The target was a GntR family transcriptional regulator from Treponema parvum.

Target sequence: MQMKRLTASDQIYEILRSQILFLELKPGGDLNMQKLLTQTGMSRSPLRDALLRLQKDNLVEIFPQRGSRISKINLKQVEVERFMRLTMELAVVPSFAEICAKEHLFKMRTAIESQKIALENKDYAGFLNNDDSFHKIIFTETGMERLWNISQNQSGNYRRIRFLSGNIPGVLNKILDEHEMIMEAFSKKDGEKALELEKAHLTKLLTELDIMTKKYPDYFEA

Starting minibinder sequence: MDVFDLVDKGKLTKKEARELVVRLMKEYGDNGEYADLFEKVIKKLDEGYSPEEAFKELKKKLK

Predicted complex (target, then binder):
């Protein structure tokens, strides 16, 4: 298990990726290389390597001799990324429903209770991280963790929209209610109901996009 | 310090008790033996029981 040790570049990458996905670093905002070097105390090489990885993930744009910028959210890619997530998850749900056991339901309960705490504390990043924990179980316990990782690493537009949607009143509470119903369907081994609930759960973001683009016009590509 | 020391002294708020139970759930998550006890703690906290009463059975098991 020692193969999970992170390099300096890996650590910088994960920190910056988190800040971008949770909008601490705003879409369209400039990245100041010198400020980052000063704040982290790290050399230029690991930071540049991290930025190149973020560019490969479409989270950062690097302009030679002009600096770097956080990519704006691309609405066409939000739909592609949402569709990728929906189709992958729905394909795995029946297999998970067949194998779902007490230990899997316990992990889902743990994620739900963590989300409740995050919501109460207004920790919206924590809420989304535990949302990931809830859904990831379906993939990991069916041997499909590679699909989960591909989806998450290639969903920067969708994930940033998911974070923004948390600012819409009632959205996070509704997500909690939906997770309870999904977990109940799995506890009854009702794969058909679980599919129905997951489809509705992962589709509803479409109704919120118009609100977000009007409220945050500078975050989106024109 | 014993993890239940604050529970025994009555110094946890209900919010802090929920945070404690979730922390313990994450720590013991691979052990199905404790799963029913954690669900009971959560249920009792939701029903308004004191942290001392809600943790009573779990505390005995973790001793």
């Amino acid at each position: 298990m020692q193969m999970k040790r992170l390099t300096a570049s890996d650590q910088i990458y994960e920190i910056l990726r988190s800040q971008i996905l949770f909008l601490e670093l705003k879409p369209g905002g400039d990245l100041n290389m010198q400020k980052l070097l000063t704040q982290t105390g790290m050399s230029r090489s690991p930071l540049r390597d991290a930025l190149l990885r973020l560019q490969k993930d479409n989270l950062v744009e690097i302009f030679p001799q002009r600096g770097s910028r956080i990519s704006k959210i691309n609405l066409k890619q939000v739909e592609v990324e949402r569709f990728m997530r929906l189709t992958m998850e729905l394909a795995v749900v029946p297999s998970f429903a067949e194998i779902c056991a007490k230990e899997h339901l316990f992990k889902m309960r743990t994620a739900i209770e963590s989300q409740k705490i995050a919501l109460e504390n207004k920790d919206y990043a924590g809420f989304l991280n535990n949302d990931d924990s809830f859904h990831k179980i379906i993939f990991t316990e069916t041997g499909m963790e590679r699909l989960w990782n591909i989806s998450q690493n290639q969903s920067g537009n969708y994930r940033r929209i998911r974070f923004l949607s948390g600012n819409i009143p009632g959205v996070l509470n509704k997500i909690l209610d939906e997770h309870e119903m999904i977990m109940e369907a799995f506890s009854k081994k009702d794969g058909e109901k679980a599919l129905e609930l997951e489809k509705a759960h992962l589709t509803k973001l479409l109704t919120e996009l118009d609100i977000m683009t009007k409220k945050y016009p500078d975050y989106f590509e024109a | 310090m014993d993890v239940f020391d604050l529970v025994d002294k009555g110094k946890l708020t209900k919010k802090e008790a929920r945070e404690l139970v979730v922390r313990l759930m994450k720590e013991y998550g691979d052990n199905g033996e404790y799963a029913d006890l954690f669900e009971k703690v959560i249920k009792k906290l939701d029903e308004g029981y004191s942290p001392e009463e809600a943790f009573k059975e779990l505390k005995k098991k973790l001793k």

All structures and binding outcomes described here were predicted by computation, and none was measured in an experiment.

## Mutant 1: positions 15 and 18

Lys15→Asn and Arg18→Tyr, both in the binder's second helix, plainly weakened predicted affinity relative to the starting design. Lys15 had lain against target Glu120 and hydrogen-bonded to target Asn121, whereas the shorter asparagine only grazed Glu120. Tyr18 packed against target Ile117 more closely than the arginine had, but this apparently could not offset the loss of two positive charges beside an acidic patch. The starting design remained the current lead.

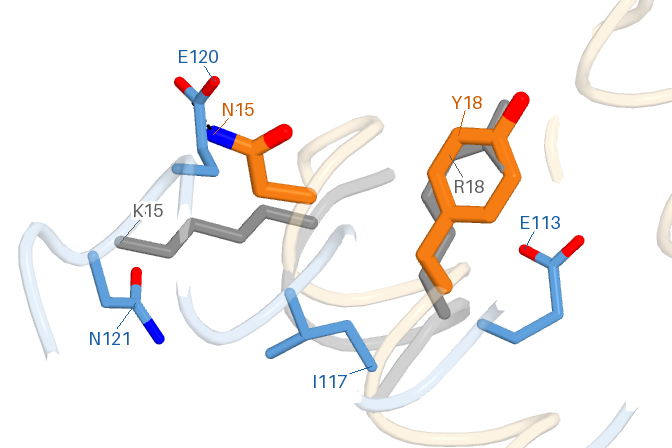
Lys15→Asn and Arg18→Tyr near target Glu113, Ile117, Glu120 and Asn121, with old side chains in gray, new ones in orange and target residues in blue. These views use one predicted model apiece and draw its polar contacts as dashes; the text counts only contacts that most of the models share.

## Mutant 2: position 22

The Val22→Trp variant was predicted to bind far worse than the current lead and was discarded. Valine, in the middle of the second helix, had nestled against target Glu113, Ser114 and Ile117. With tryptophan there, the binder could not be placed reliably on the target, which suggested that the site had no room for an indole ring.

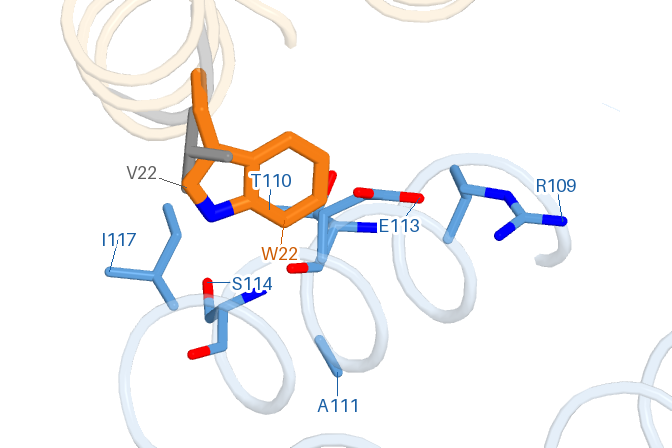
Val22→Trp, superimposed on the earlier pose, near target Thr110, Glu113, Ser114 and Ile117.

## Mutant 3: positions 30 and 42

A mutant combining Asp30→Asn and Ile42→Thr plainly outperformed the current lead in the prediction and replaced it. In the loop after the second helix, Asp30 had brushed target Lys107, and asparagine brushed both Lys107 and Glu103. Thr42, in the third helix, kept isoleucine's packing against target Arg109 and Glu113. Binder Arg18 also settled against target Ile117 and the like-charged Lys116. Removing a negative charge near Glu103 may have helped, but these modest shifts did not clearly explain the gain.

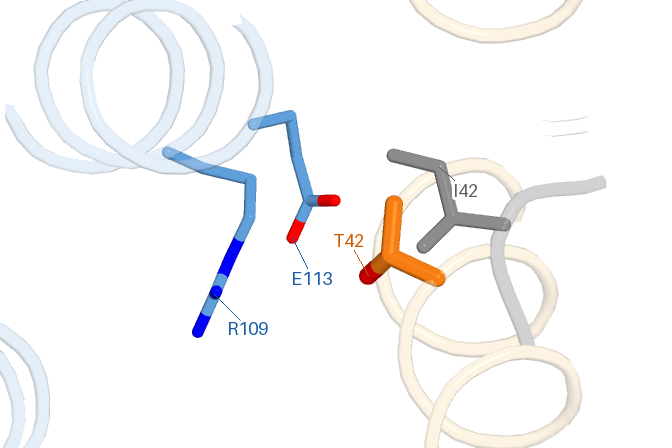
Ile42→Thr beside target Arg109 and Glu113.

## Mutant 4: positions 22 and 39

Together, Val22→Gln and Glu39→Ile strongly disfavored predicted binding, and neither was kept. In the current lead, Val22 packed against target Glu113 and Ile117, while Glu39 in the third helix formed a salt bridge with target Arg109. The mutant had no dependable binding geometry. A longer, polar residue probably suited the valine's site poorly, although losing the salt bridge may also have contributed.

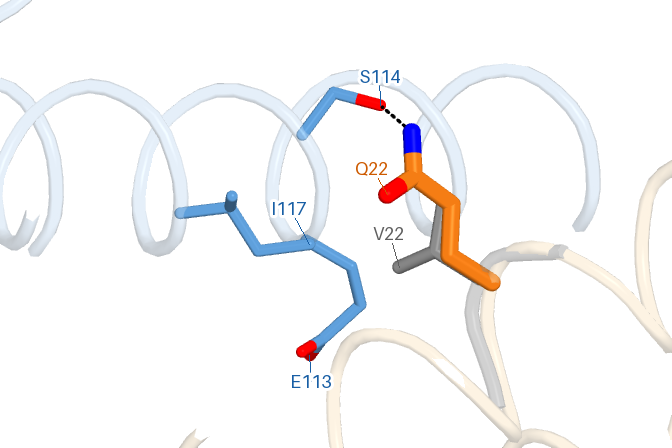
Val22→Gln beside target Glu113, Ser114 and Ile117.

## Mutant 5: positions 25 and 39

Met25→Asp with Glu39→Tyr sharply reduced predicted affinity, so the current lead stood. Met25, in the second helix, had stretched across target Phe106, Arg109 and Thr110, and Glu39 had paired with Arg109. The mutant's position on the target was uncertain. Burying a short carboxylate beside a phenyl ring would be costly, but that effect could not be separated from removal of the salt bridge.

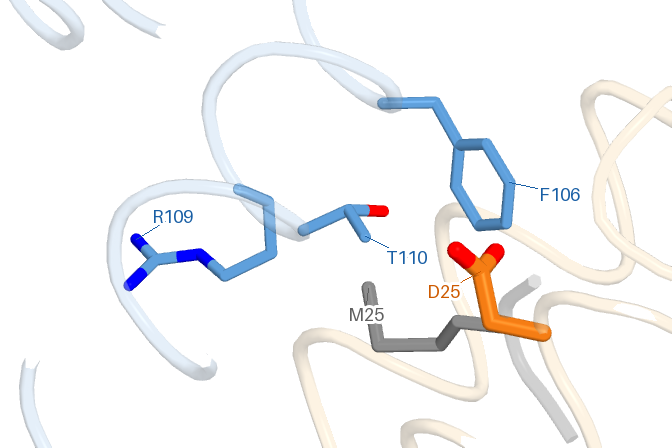
Met25→Asp, overlaid on the earlier pose, beside target Phe106, Arg109 and Thr110.

## Mutant 6: positions 18 and 22

The variant carrying Arg18→Leu and Val22→Thr was expected to bind much worse and was set aside. Arg18 had formed a salt bridge with target Glu113 and lain along target Lys116 and Ile117, next to the contact made by Val22. No trustworthy complex emerged for the mutant. Leucine could not supply the charge, and threonine brought a hydroxyl into the valine's snug site, so either edit might have been responsible.

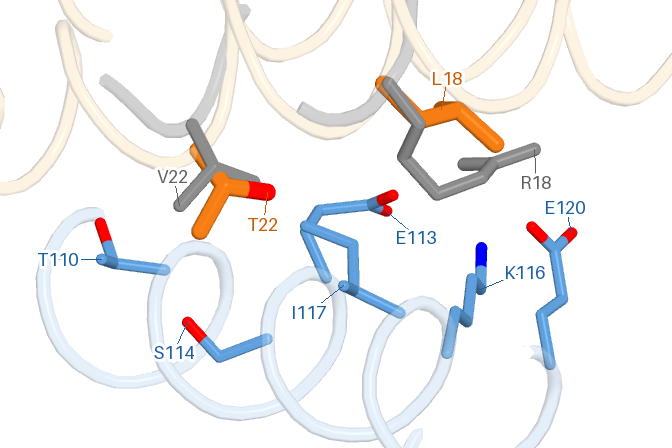
Arg18→Leu and Val22→Thr, superimposed on the earlier pose, near target Glu113, Ser114, Lys116 and Ile117.

## Mutant 7: positions 27 and 29

With Glu27→Lys and Gly29→Ile, the binder plainly outperformed the current lead in modelled binding, and both edits were carried forward. Position 27 made no persistent target contact in either form. In the adjoining loop, however, Gly29 had only skimmed target Phe106, whereas isoleucine packed against Phe106, Lys107 and Thr110. Binder Val22 and Ala35 gained contacts with target Ser114 and Lys102, respectively, while Arg18 eased away from target Lys116 and Lys26 from target Thr110. The added nonpolar surface was the likelier source of the gain, though it was not tested alone.

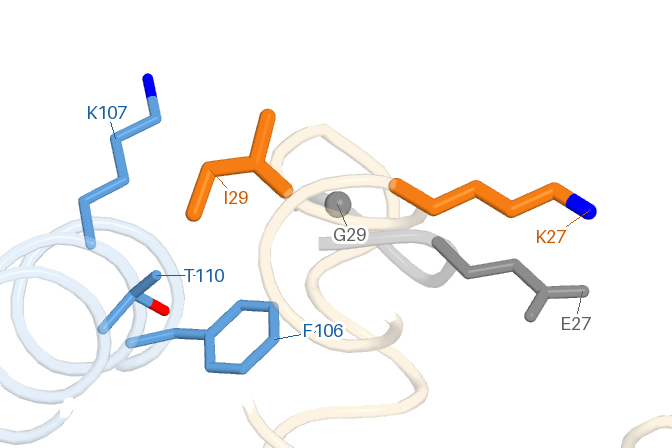
Gly29→Ile and Glu27→Lys, with target Phe106, Lys107 and Thr110.

## Mutant 8: positions 35 and 39

Ala35→Arg and Glu39→Thr, in the third helix, had a roughly neutral influence on predicted binding and were not adopted. Arginine kept alanine's contact with target Phe106 but exchanged target Lys102 for Glu103. Glu39 by now only grazed target Arg109, and threonine was similarly peripheral. Small gains and losses accompanied them elsewhere, and this edge of the interface appeared to accept quite different side chains.

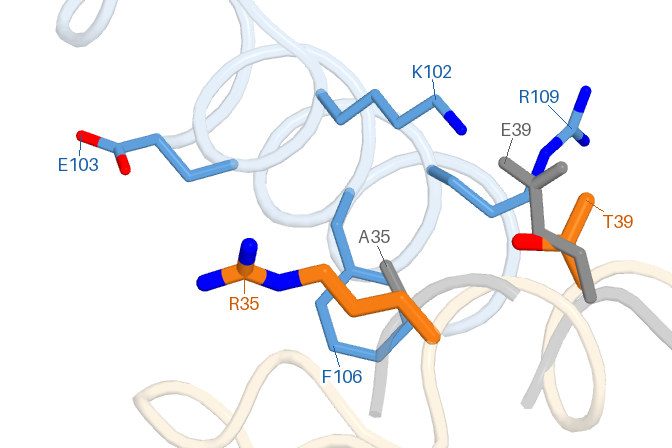
Ala35→Arg and Glu39→Thr near target Lys102, Glu103, Phe106 and Arg109.

## Mutant 9: position 26

Lys26→Glu left predicted affinity essentially as it was, and the current lead was retained. Both side chains, late in the second helix, made only glancing contact with target Thr110 and Ser114, and neighboring contacts merely reshuffled. Tolerance of a charge reversal suggested that this position was largely exposed to solvent.

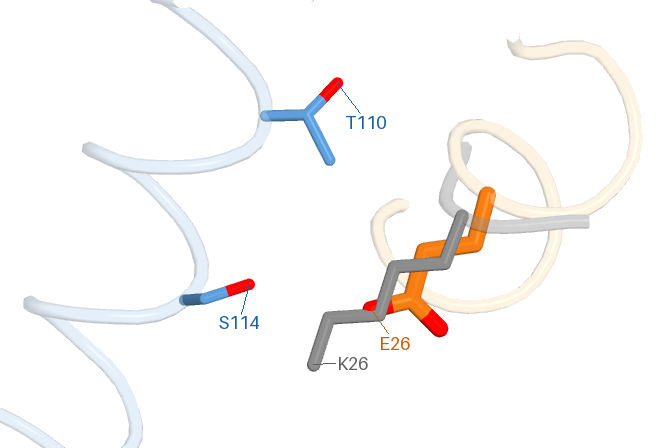
Lys26→Glu near target Thr110 and Ser114.

## Mutant 10: positions 25 and 42

The Met25→Asn, Thr42→Leu variant was computed to bind far worse and was dropped. Asparagine still met target Phe106 and Thr110 but lost methionine's reach to Arg109. Leucine added contact with Arg109 to the packing that threonine had made against target Glu113. A short, polar residue at position 25 plausibly covered the aromatic patch poorly, although a misfit of leucine could not be excluded.

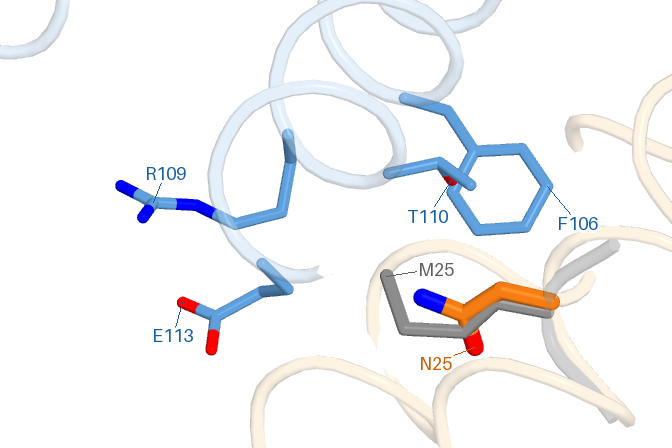
Met25→Asn beside target Phe106, Arg109, Thr110 and Glu113.

## Mutant 11: positions 26 and 36

The pair Lys26→Pro and Asp36→Tyr fell far short of the current lead in the prediction and went no further. Asp36, in the third helix, had packed against target Lys102 and formed a salt bridge with it, whereas Lys26 had been marginal. The mutant could not be positioned with any certainty. Proline may have distorted the second helix, and tyrosine removed the charge pairing, giving two plausible causes.

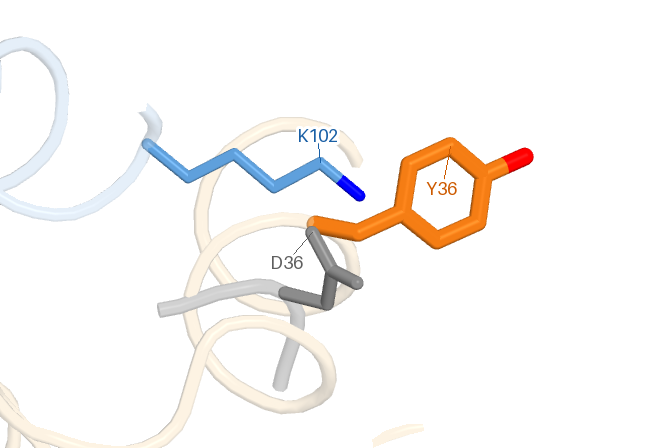
Asp36→Tyr beside target Lys102.

## Mutant 12: position 25

Met25→Gln had little net effect on predicted binding and was not carried forward. Glutamine kept the packing against target Phe106 and Thr110 and added a hydrogen bond to Thr110. It gave up the contact with target Arg109, and binder Thr42 drew away from target Glu113. Since the mutants containing aspartate or asparagine here had fared badly, a methionine-like length seemed to matter more than strict hydrophobicity, though both of those had carried a second edit.

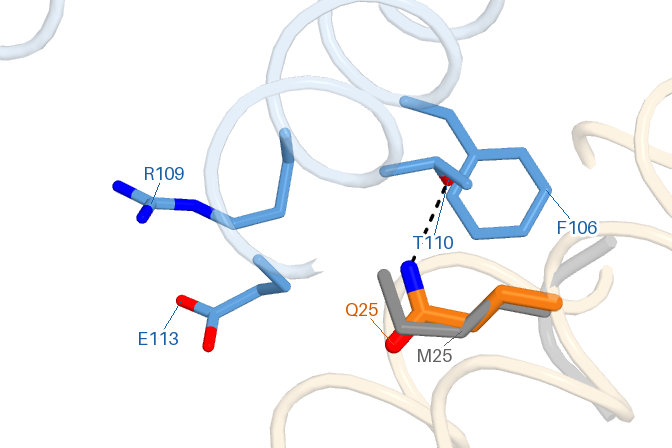
Met25→Gln beside target Phe106, Arg109, Thr110 and Glu113.

## Mutant 13: positions 29 and 40

Ile29→Gly with Lys40→Ile plainly lowered predicted affinity, leaving the current lead in place. Restoring glycine removed the loop's packing against target Phe106, Lys107 and Thr110, and only a faint contact with Phe106 remained. Position 40, in the third helix, had no lasting target contact before or after. The result strengthened the inference that Ile29 was valuable, without fully isolating it.

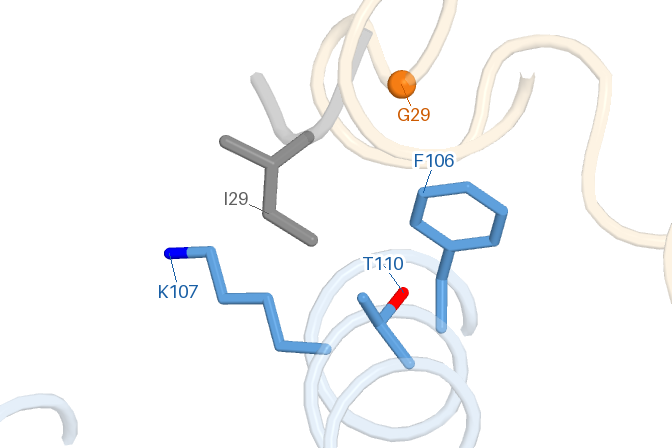
Ile29→Gly near target Phe106, Lys107 and Thr110.

## Mutant 14: positions 19 and 31

The variant with Glu19→Ser and Asn31→Ile was predicted to bind plainly worse and was not kept. Glu19, in the second helix, had rested against target Ile117, which the shorter serine scarcely reached. Loop residue 31 only skimmed target Phe106 in either form. Reduced coverage of Ile117 was the more visible cause, although isoleucine might also have disturbed the loop.

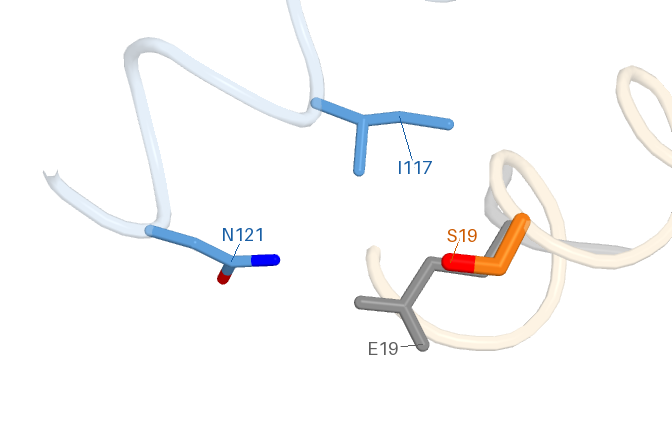
Glu19→Ser near target Ile117 and Asn121.

## Mutant 15: position 42

Thr42→Ile, which restored the starting residue, plainly outperformed the current lead in computed binding and took its place. Both residues packed against target Glu113, but a close approach between binder Asp46 and the like-charged Glu113 disappeared. Relief of that repulsion, together with a larger nonpolar side chain, may explain the gain. In hindsight, Asp30→Asn had probably driven the improvement in mutant 3, although the surrounding sequence had since changed.

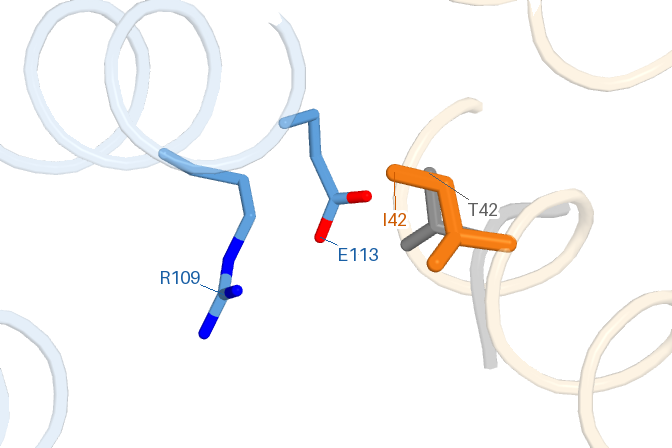
Thr42→Ile beside target Arg109 and Glu113.

## Mutant 16: position 22

Val22→Tyr strongly disfavored predicted binding and was rejected. Tyrosine packed against target Glu113 and Ile117 and hydrogen-bonded to Glu113, but lost valine's contact with target Ser114. As with tryptophan, the ring was probably too bulky for the site, and a new hydrogen bond did not compensate.

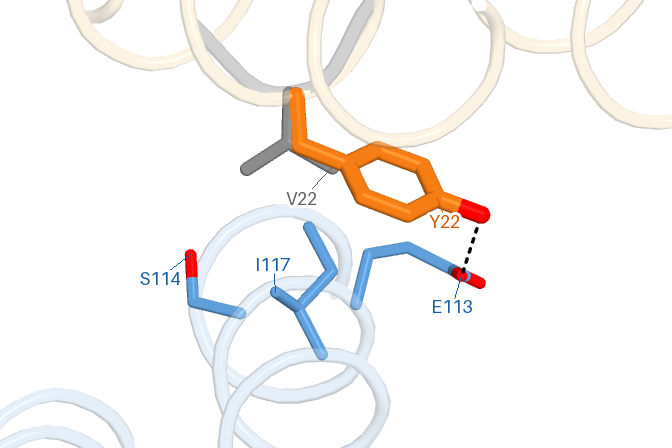
Val22→Tyr beside target Glu113, Ser114 and Ile117.

## Mutant 17: positions 32 and 59

Gly32→Pro and Lys59→Ala left predicted affinity about the same, and the current lead stayed. Gly32 had lightly touched target Lys102, Glu103 and Phe106, whereas proline packed against Glu103. Its place at the start of the third helix, where proline is often accommodated, may explain the tolerance. Position 59, in the fourth helix, made no sustained target contact.

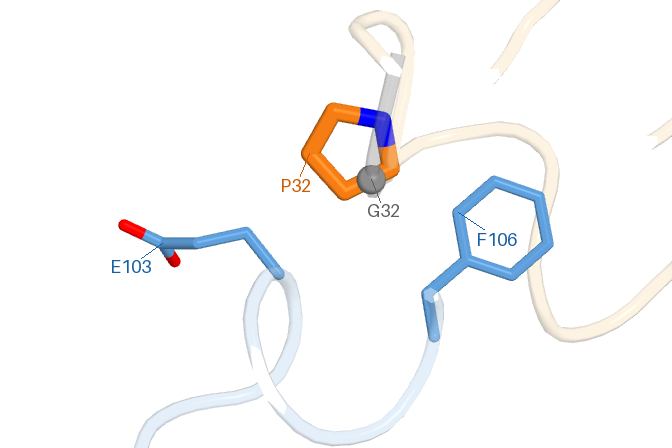
Gly32→Pro near target Glu103 and Phe106.

## Mutant 18: positions 3 and 59

The Val3→Pro, Lys59→Ala variant was expected to bind about as well as the current lead and did not displace it. Neither position 3, near the amino terminus, nor position 59 engaged the target persistently before or after, consistent with the neutral result.

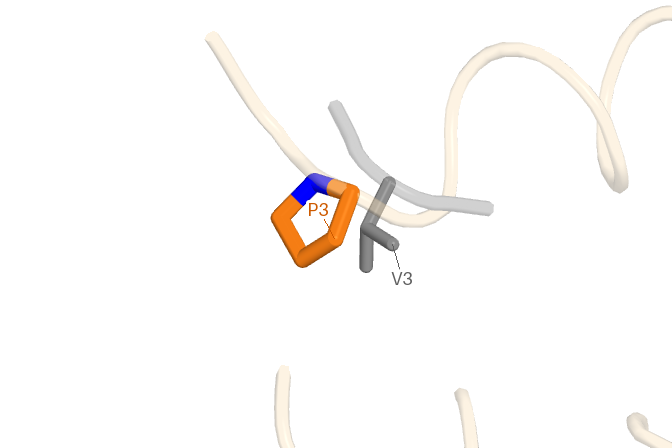
Val3→Pro, with no target residue close enough to be drawn.

## The final design and the target's preferences

The best design overall was mutant 15, which differed from the start by Glu27→Lys, Gly29→Ile and Asp30→Asn. It was predicted to bind far better than the starting design, with a confidently modelled interface.

Final minibinder sequence: MDVFDLVDKGKLTKKEARELVVRLMKKYINNGEYADLFEKVIKKLDEGYSPEEAFKELKKKLK

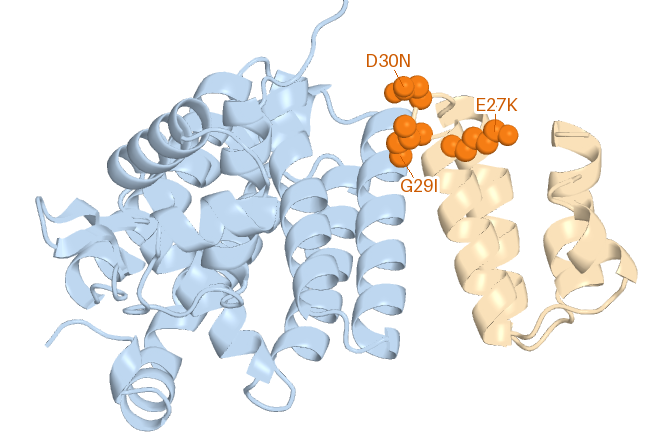
The whole final complex, with the target in pale blue, the binder in pale orange and side chains that differ from the start as orange spheres.

The predictions favored a binder that covered the target's helical surface from Lys102 to Asn121, with close packing in the middle and charged residues at the ends. Binder position 22 was best served by compact, nonpolar valine against target Glu113, Ser114 and Ile117. Position 25 suited a long, flexible side chain, methionine or glutamine, over target Phe106 and Thr110. Binder Ala35 and Phe38 also lay against Phe106, though Phe38 was never varied. Isoleucine was favored at position 29, against target Lys107 and Thr110, and at position 42, against target Glu113, with neutral asparagine probably preferable at position 30.

On the evidence of paired edits, the predictions also favored keeping binder Lys15 by target Glu120 and Asn121, Arg18 near target Glu113, Glu19 over target Ile117, and Asp36 paired with target Lys102. They argued most directly against aromatic residues at position 22. Less directly, they disfavored polar residues there, short polar residues at position 25, glycine at position 29 and proline within the second helix.